# Designing a nanobody against a RelE/StbE family toxin

The target is a bacterial type II toxin-antitoxin system mRNA interferase toxin of the RelE/StbE family.

Target sequence: MKTRVSIAKKAEKSLNKIPKHILIQFDLWVEIIETDGLKSMQKVKGYRDHALKGERKGQRSSSLSKSWRVIYQLNEVTNQLTVEVLEVNHHEYKK

Starting nanobody, numbered sequentially: QVQLQESGGGLVQPGGSLRLSCAASGTGDFVSNMGWYRQAPGKERELVASIYFSGRTNYAESVEGRFTISRDNVKNTLYLQMNSLKPEDTAMYYCRDRWSTSWGQGTQVTVSS

In silico complex, binder last:
Amino acid sequence: MKTRVSIAKKAEKSLNKIPKHILIQFDLWVEIIETDGLKSMQKVKGYRDHALKGERKGQRSSSLSKSWRVIYQLNEVTNQLTVEVLEVNHHEYKK
Amino acid sequence: QVQLQESGGGLVQPGGSLRLSCAASGTGDFVSNMGWYRQAPGKERELVASIYFSGRTNYAESVEGRFTISRDNVKNTLYLQMNSLKPEDTAMYYCRDRWSTSWGQGTQVTVSS
């Protein structure tokens, strides 16, 4: 089963505006998922990949840097796992 | 942003081969994932092949073993070598930085006897 990464419209707009060094980190994150699998990405400690709670239940977060996050969800259709990127956010410790 | 121009499409018989080119212009090297996409009439656009930042590649199941994506960073050119072409490969083909929101005109590939 191939794992594919797709991008929601909201995340697409964000990617056009993020710093180049973060886009490179995003590309590496995608590469690991699509070539090595989701679980391989989740084993990278620096990504701090974890499930979200509350209103974001069913979504997950990975860190691209100290301040940039990828929010995603998993969709499985006909034995194909899709990692749908919902948001790529600058997290400035917004309280 | 990098400007991209597709070329190399055409009419070919089943079992034939074509090599698509995607010339990049602008400053610098490729910094993002690059991909070839295709869209047949009445169908959604689909990712056909990716080449990642590291140089590793990935293919749609329908083309694996028949198509080869490659990149020449000196010439800033992306290629898609298409072998053993089938009628179902008929589509408009596009190259793109995978996360870009804009599409070029593409290059038509028609596989017909």

All structures and binding effects here are computed estimates that only experiments could confirm.

## Step 1: Y52F

Put simply, Y52F makes this binder stick less tightly in the prediction. Y52, in CDR2, only grazes target E31, yet without its hydroxyl no reliable pose emerges. That faint contact does not explain the loss. The starting design remains the incumbent.

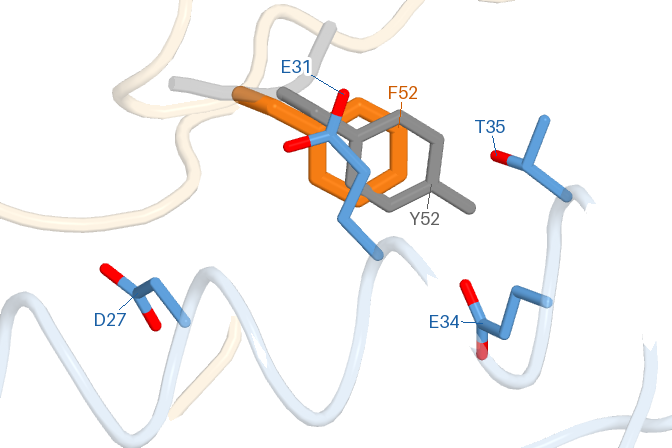
Y52F near target E31 and E34, with the old side chain gray, the new one orange and target residues blue. The close-ups each come from a single predicted structure, whose polar contacts are dashed; some don't hold up in repeat predictions, and the text doesn't count them.

## Step 2: S32T

Once S32T is introduced, the predicted interaction strengthens. In CDR1, serine brushes target D27, whereas threonine rests against target L23, probably helped by its extra methyl. The pose shifts, adding a backbone hydrogen bond from binder F53 to target D27 and contact between binder R56 and target T35. This becomes the incumbent.

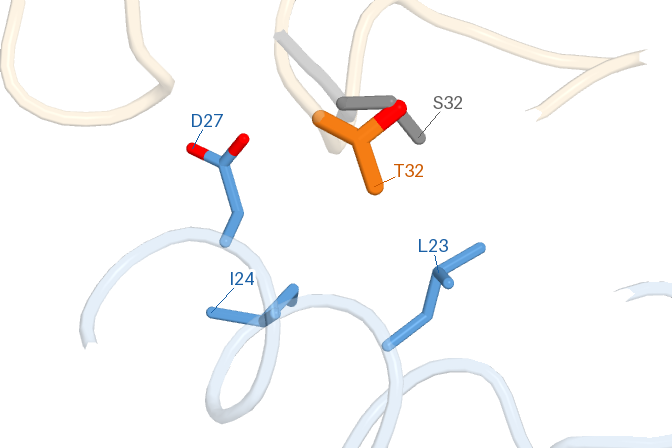
S32T beside target L23, I24 and D27.

## Step 3: F53Y and R56I

In the F53Y/R56I variant, predicted recognition is poorer. The pose changes, and CDR2 residue 53 leaves target I24 and D27 for I7, L15 and L23. Isoleucine at 56 meets target I24, giving up arginine's salt bridges to E31 and D36. Either mutation could be responsible, and neither is kept.

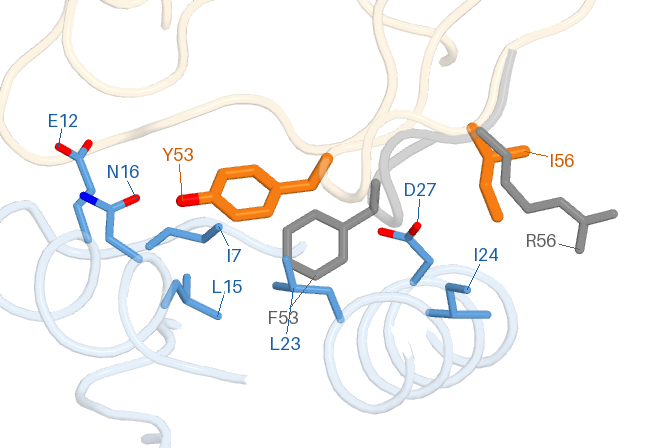
F53Y and R56I with target I7, L15, L23 and I24, the old binder laid onto the new pose.

## Step 4: N58Y, R98Y and T101L

Following N58Y, R98Y and T101L, the target is predicted to be bound far worse than by the incumbent. No dependable pose remains. Previously, CDR3's R98 bridged to target E34 and hydrogen-bonded to the V5 backbone, T101 met target E12, and CDR2's N58 made only glancing contact. Losing the charge pair is a plausible but unisolated cause.

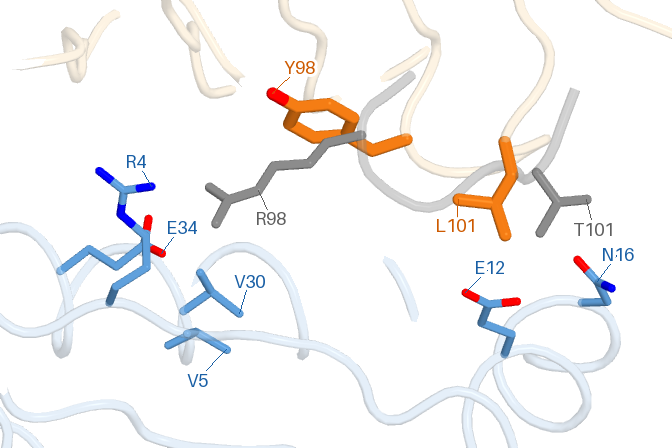
R98Y and T101L near target V5, E12 and E34, laid onto the earlier pose.

## Step 5: F53W

The modelled interaction made by the F53W variant loses strength against the incumbent. In a different pose, tryptophan lies against target I7, E12 and L15 instead of I24 and D27. The larger ring may fit the original site poorly, and it is dropped.

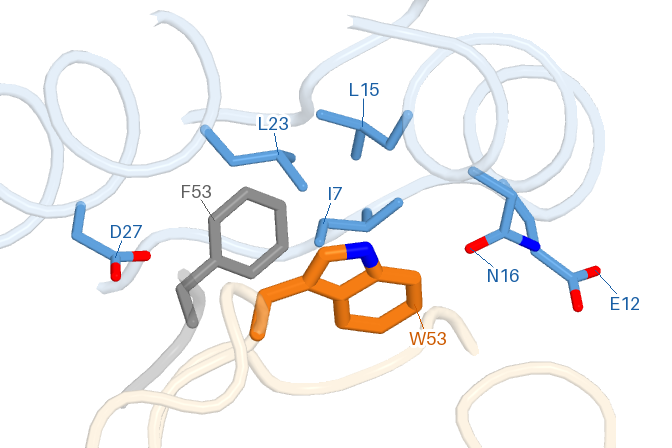
F53W with target I7, E12 and L15, the old binder laid onto the new pose.

## Step 6: N33D and R98D

Put simply, N33D with R98D is expected to make the binder stick far less tightly. The model cannot place it reliably. The backbone of CDR1's N33 had bonded to target D27, and R98 had paired with target E34. Both mutations would put negative charge near an acid, suggesting repulsion, and both are discarded.

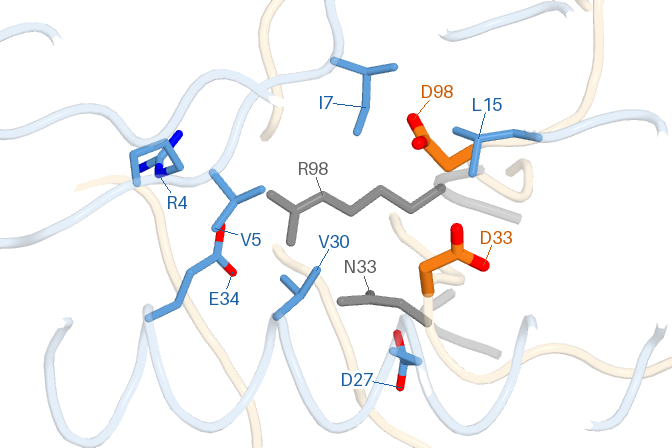
N33D and R98D near target D27 and E34, laid onto the earlier pose.

## Step 7: F53R

Once F53R is introduced, the computed interaction strengthens. Arginine only skims target I24, D27 and E31. Binder T32 and W99 gain contact with D27, while links to target K2, K20 and L23 disappear. Positive charge may suit this acidic neighborhood, although residue 53 forms no salt bridge. This is the new incumbent.

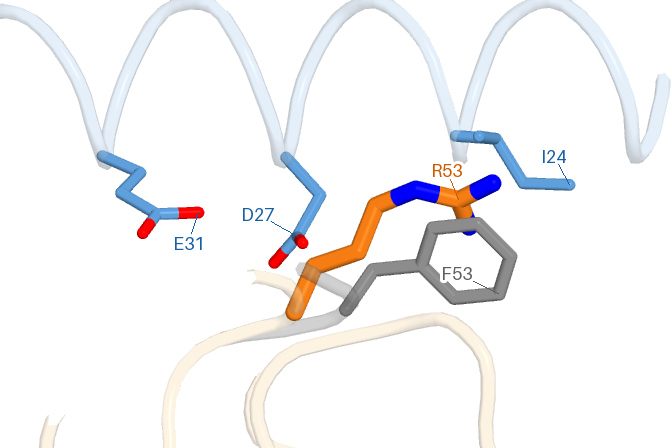
F53R beside target I24, D27 and E31.

## Step 8: N33S and Y59F

In the N33S/Y59F variant, predicted recognition is better. Serine keeps the backbone hydrogen bond to target D27 and adds another through its hydroxyl. CDR2 residue 59 has no steady contact before or after. Elsewhere, binder R56 settles against target E31, while V31 loses target I24 and R98 loses target V5. The added bond is a likely contributor, but the mutations are not tested separately. Both carry forward.

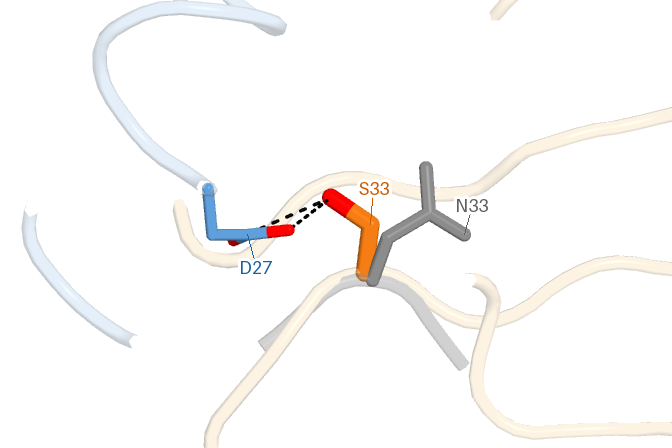
N33S beside target D27.

## Step 9: R53Y and R56S

Following R53Y and R56S, the target is predicted to be bound far worse than by the incumbent. Tyrosine trades contact with target I24 for a faint touch on D27. Serine scarcely reaches target E31, losing the salt bridges to E31 and D36 and the hydrogen bond to T35. Removing positive charge opposite this acidic helix probably hurts, so both arginines stay.

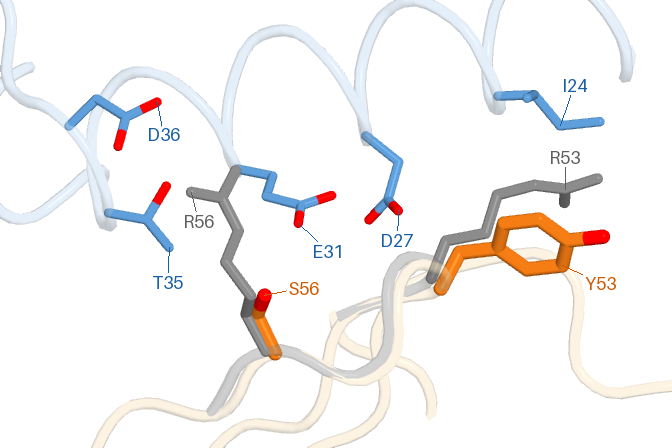
R53Y and R56S near target I24, D27, E31, T35 and D36.

## Step 10: G28D, V31I and T32S

The modelled interaction made by the G28D/V31I/T32S variant roughly keeps the strength of the incumbent. Within CDR1, isoleucine sits against target K20, which valine only brushed. Serine retains target D27 but loses I24, and binder D28 finds no steady partner. Gain and loss may cancel, and the incumbent stands.

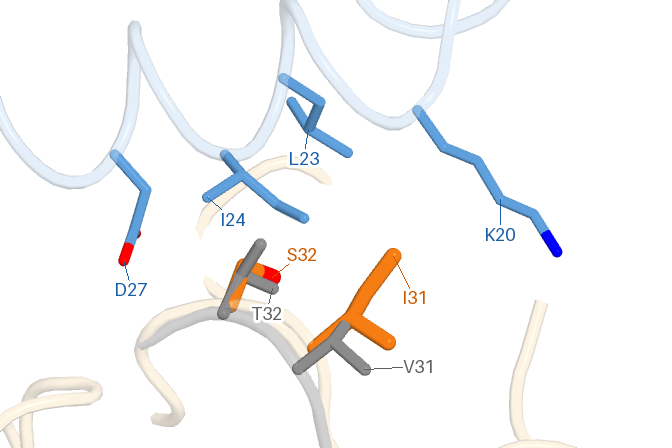
V31I and T32S near target K20, I24 and D27.

## Step 11: G28D, D29I and V31I

Put simply, G28D, D29I and V31I together make the binder stick more tightly in the prediction. Binder I31 again meets target K20, and now binder D28 forms a salt bridge with it, where glycine had no steady contact. Residue 29 makes no lasting contact either way. Compared with step 10, keeping T32 or replacing D29 may position the loop better. All three mutations enter the incumbent.

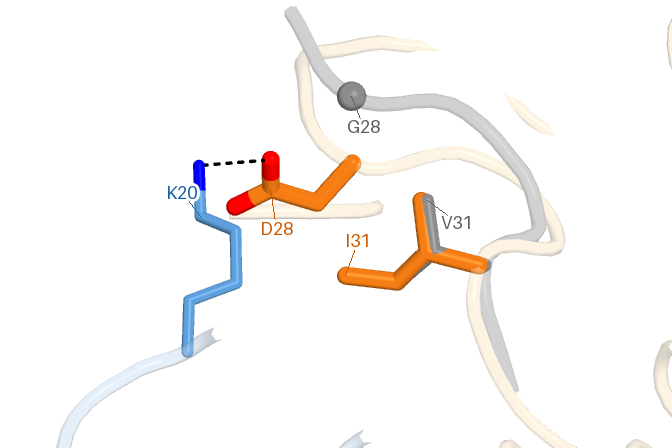
G28D and V31I beside target K20.

## Step 12: Y52R, R53W and R98K

Once Y52R, R53W and R98K are introduced, the predicted interaction weakens sharply. No trustworthy pose is found. Y52 had lain against target E31 and T35 and hydrogen-bonded to E34, R53 had met I24, and R98 had bridged to E34. Lysine preserves the charge at 98, but its own effect cannot be separated here. None is retained.

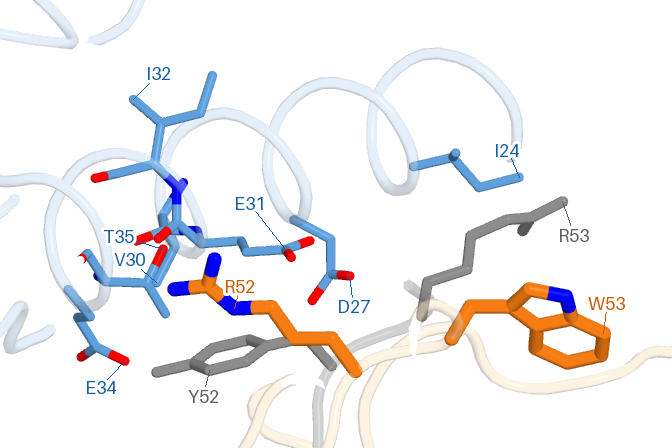
Y52R and R53W near target I24, E31, E34 and T35, laid onto the earlier pose.

## Step 13: T32R

In the T32R variant, predicted recognition is poorer. Threonine nestles against target L23, I24 and D27, whereas arginine keeps only L23. Binder D28 and I31 also lose target K20, suggesting that the long side chain displaces CDR1. T32 stays.

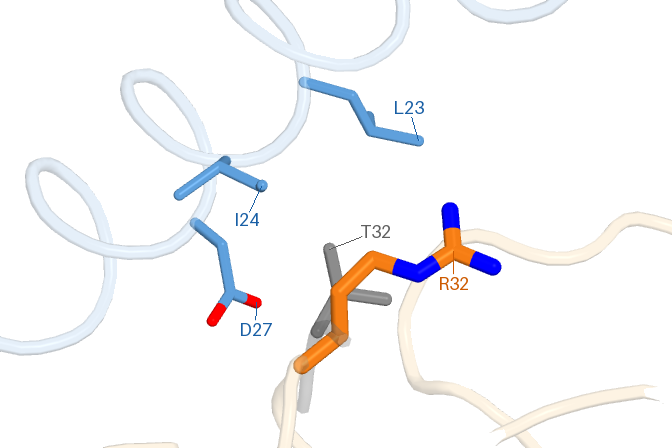
T32R beside target L23, I24 and D27.

## Step 14: R56Y

Following R56Y, the target is predicted to be bound worse than by the incumbent. Tyrosine still touches target T35 but loses the hydrogen bond to it and the salt bridges to E31 and D36. This single mutation supports a need for arginine's charge and reach, as steps 3 and 9 hinted. R56 stays.

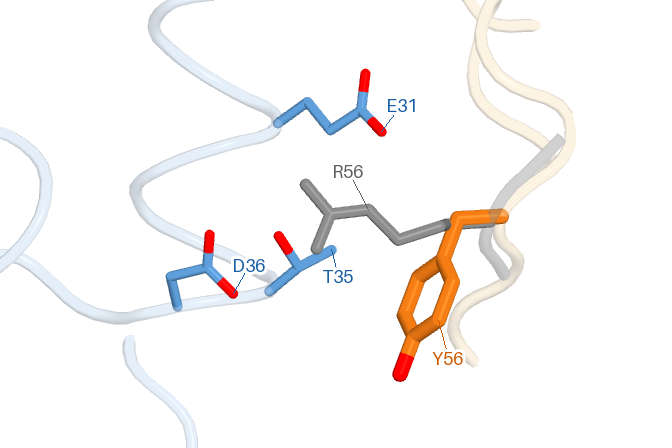
R56Y beside target E31, T35 and D36.

## Step 15: S54R

The modelled interaction made by the S54R variant loses much strength against the incumbent. In CDR2, serine's hydrogen bond to target E31 becomes a salt bridge, and arginine also reaches target L28. However, binder D28 loses target K20 and T32 loses target L23. The local gain seems to cost CDR1 its fit, and S54 is kept.

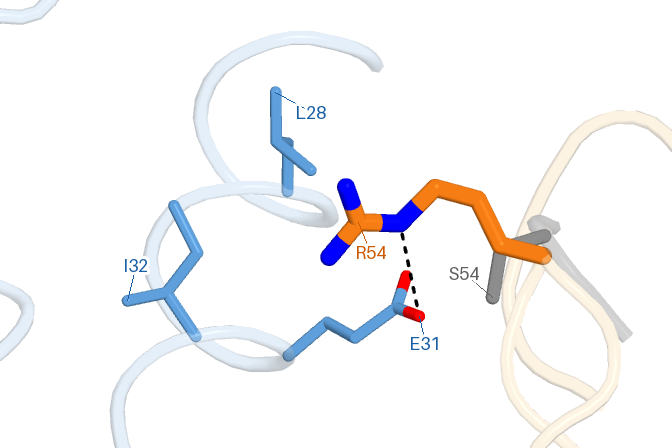
S54R beside target L28, E31 and I32.

## Step 16: R98P

Put simply, R98P is predicted to make the binder stick far less tightly. No convincing pose survives. Proline cannot form the salt bridge to target E34 and may also distort the CDR3 backbone. R98 stays.

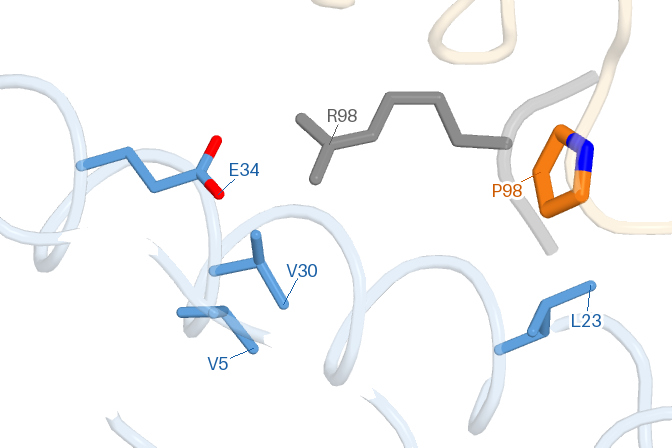
R98P near target V30 and E34, laid onto the earlier pose.

## Step 17: W99L

Once W99L is introduced, the computed interaction weakens. CDR3's tryptophan covers target I7, L15, L23, F26, D27 and V30 and hydrogen-bonds to D27. Leucine reaches only L23, F26 and D27, without the hydrogen bond. Binder D28 also loses target K20, and T32 loses target I24. Leucine appears too small for this patch and is dropped.

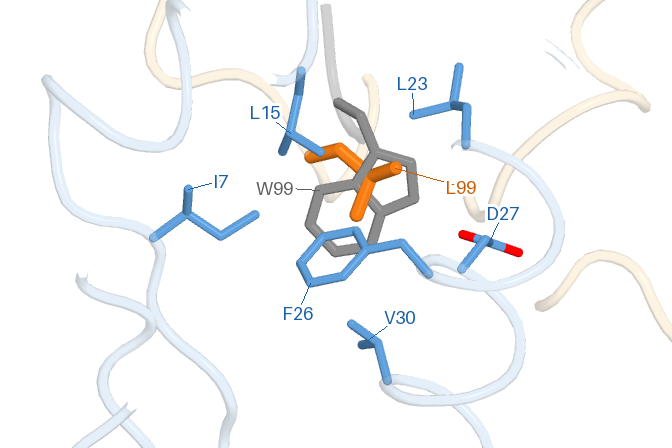
W99L among target I7, L15, L23, F26, D27 and V30.

## The resulting design

The best design is that of step 11, predicted to bind far better than the start and with a confidently modelled interface. It carries G28D, D29I, V31I, S32T, N33S, F53R and Y59F.

Final sequence: QVQLQESGGGLVQPGGSLRLSCAASGTDIFITSMGWYRQAPGKERELVASIYRSGRTNFAESVEGRFTISRDNVKNTLYLQMNSLKPEDTAMYYCRDRWSTSWGQGTQVTVSS

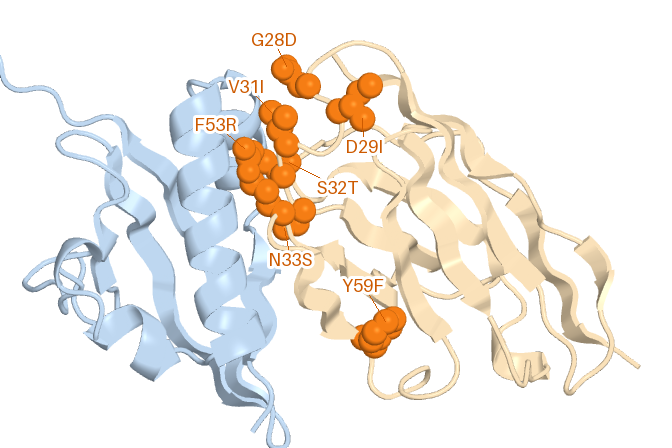
The final complex, with the target pale blue, the binder pale orange and side chains changed from the start as orange spheres.

## What this target wants

The predictions favor a binder that follows the target's helical surface from K20 to D36. At the acidic end, they favor arginine at binder 56 for target E31 and D36, and at 98 for E34. Binder Y52 and S54 supply hydroxyls to E34 and E31, and arginine is preferred over phenylalanine at 53.

In the middle, they favor a large aromatic, W99, over the target's hydrophobic patch, with compact T32 against L23 and I24 and small, polar S33 bonding to D27. At target K20, they favor binder D28 and I31, though these help only in a design that also carries I29 and T32.

The predictions argue against removing R56, R98 or the Y52 hydroxyl, replacing W99 with leucine, or placing tryptophan at 53. They also disfavor arginine at 32 or 54: even beside the target's acids, added positive charge can cost contacts elsewhere.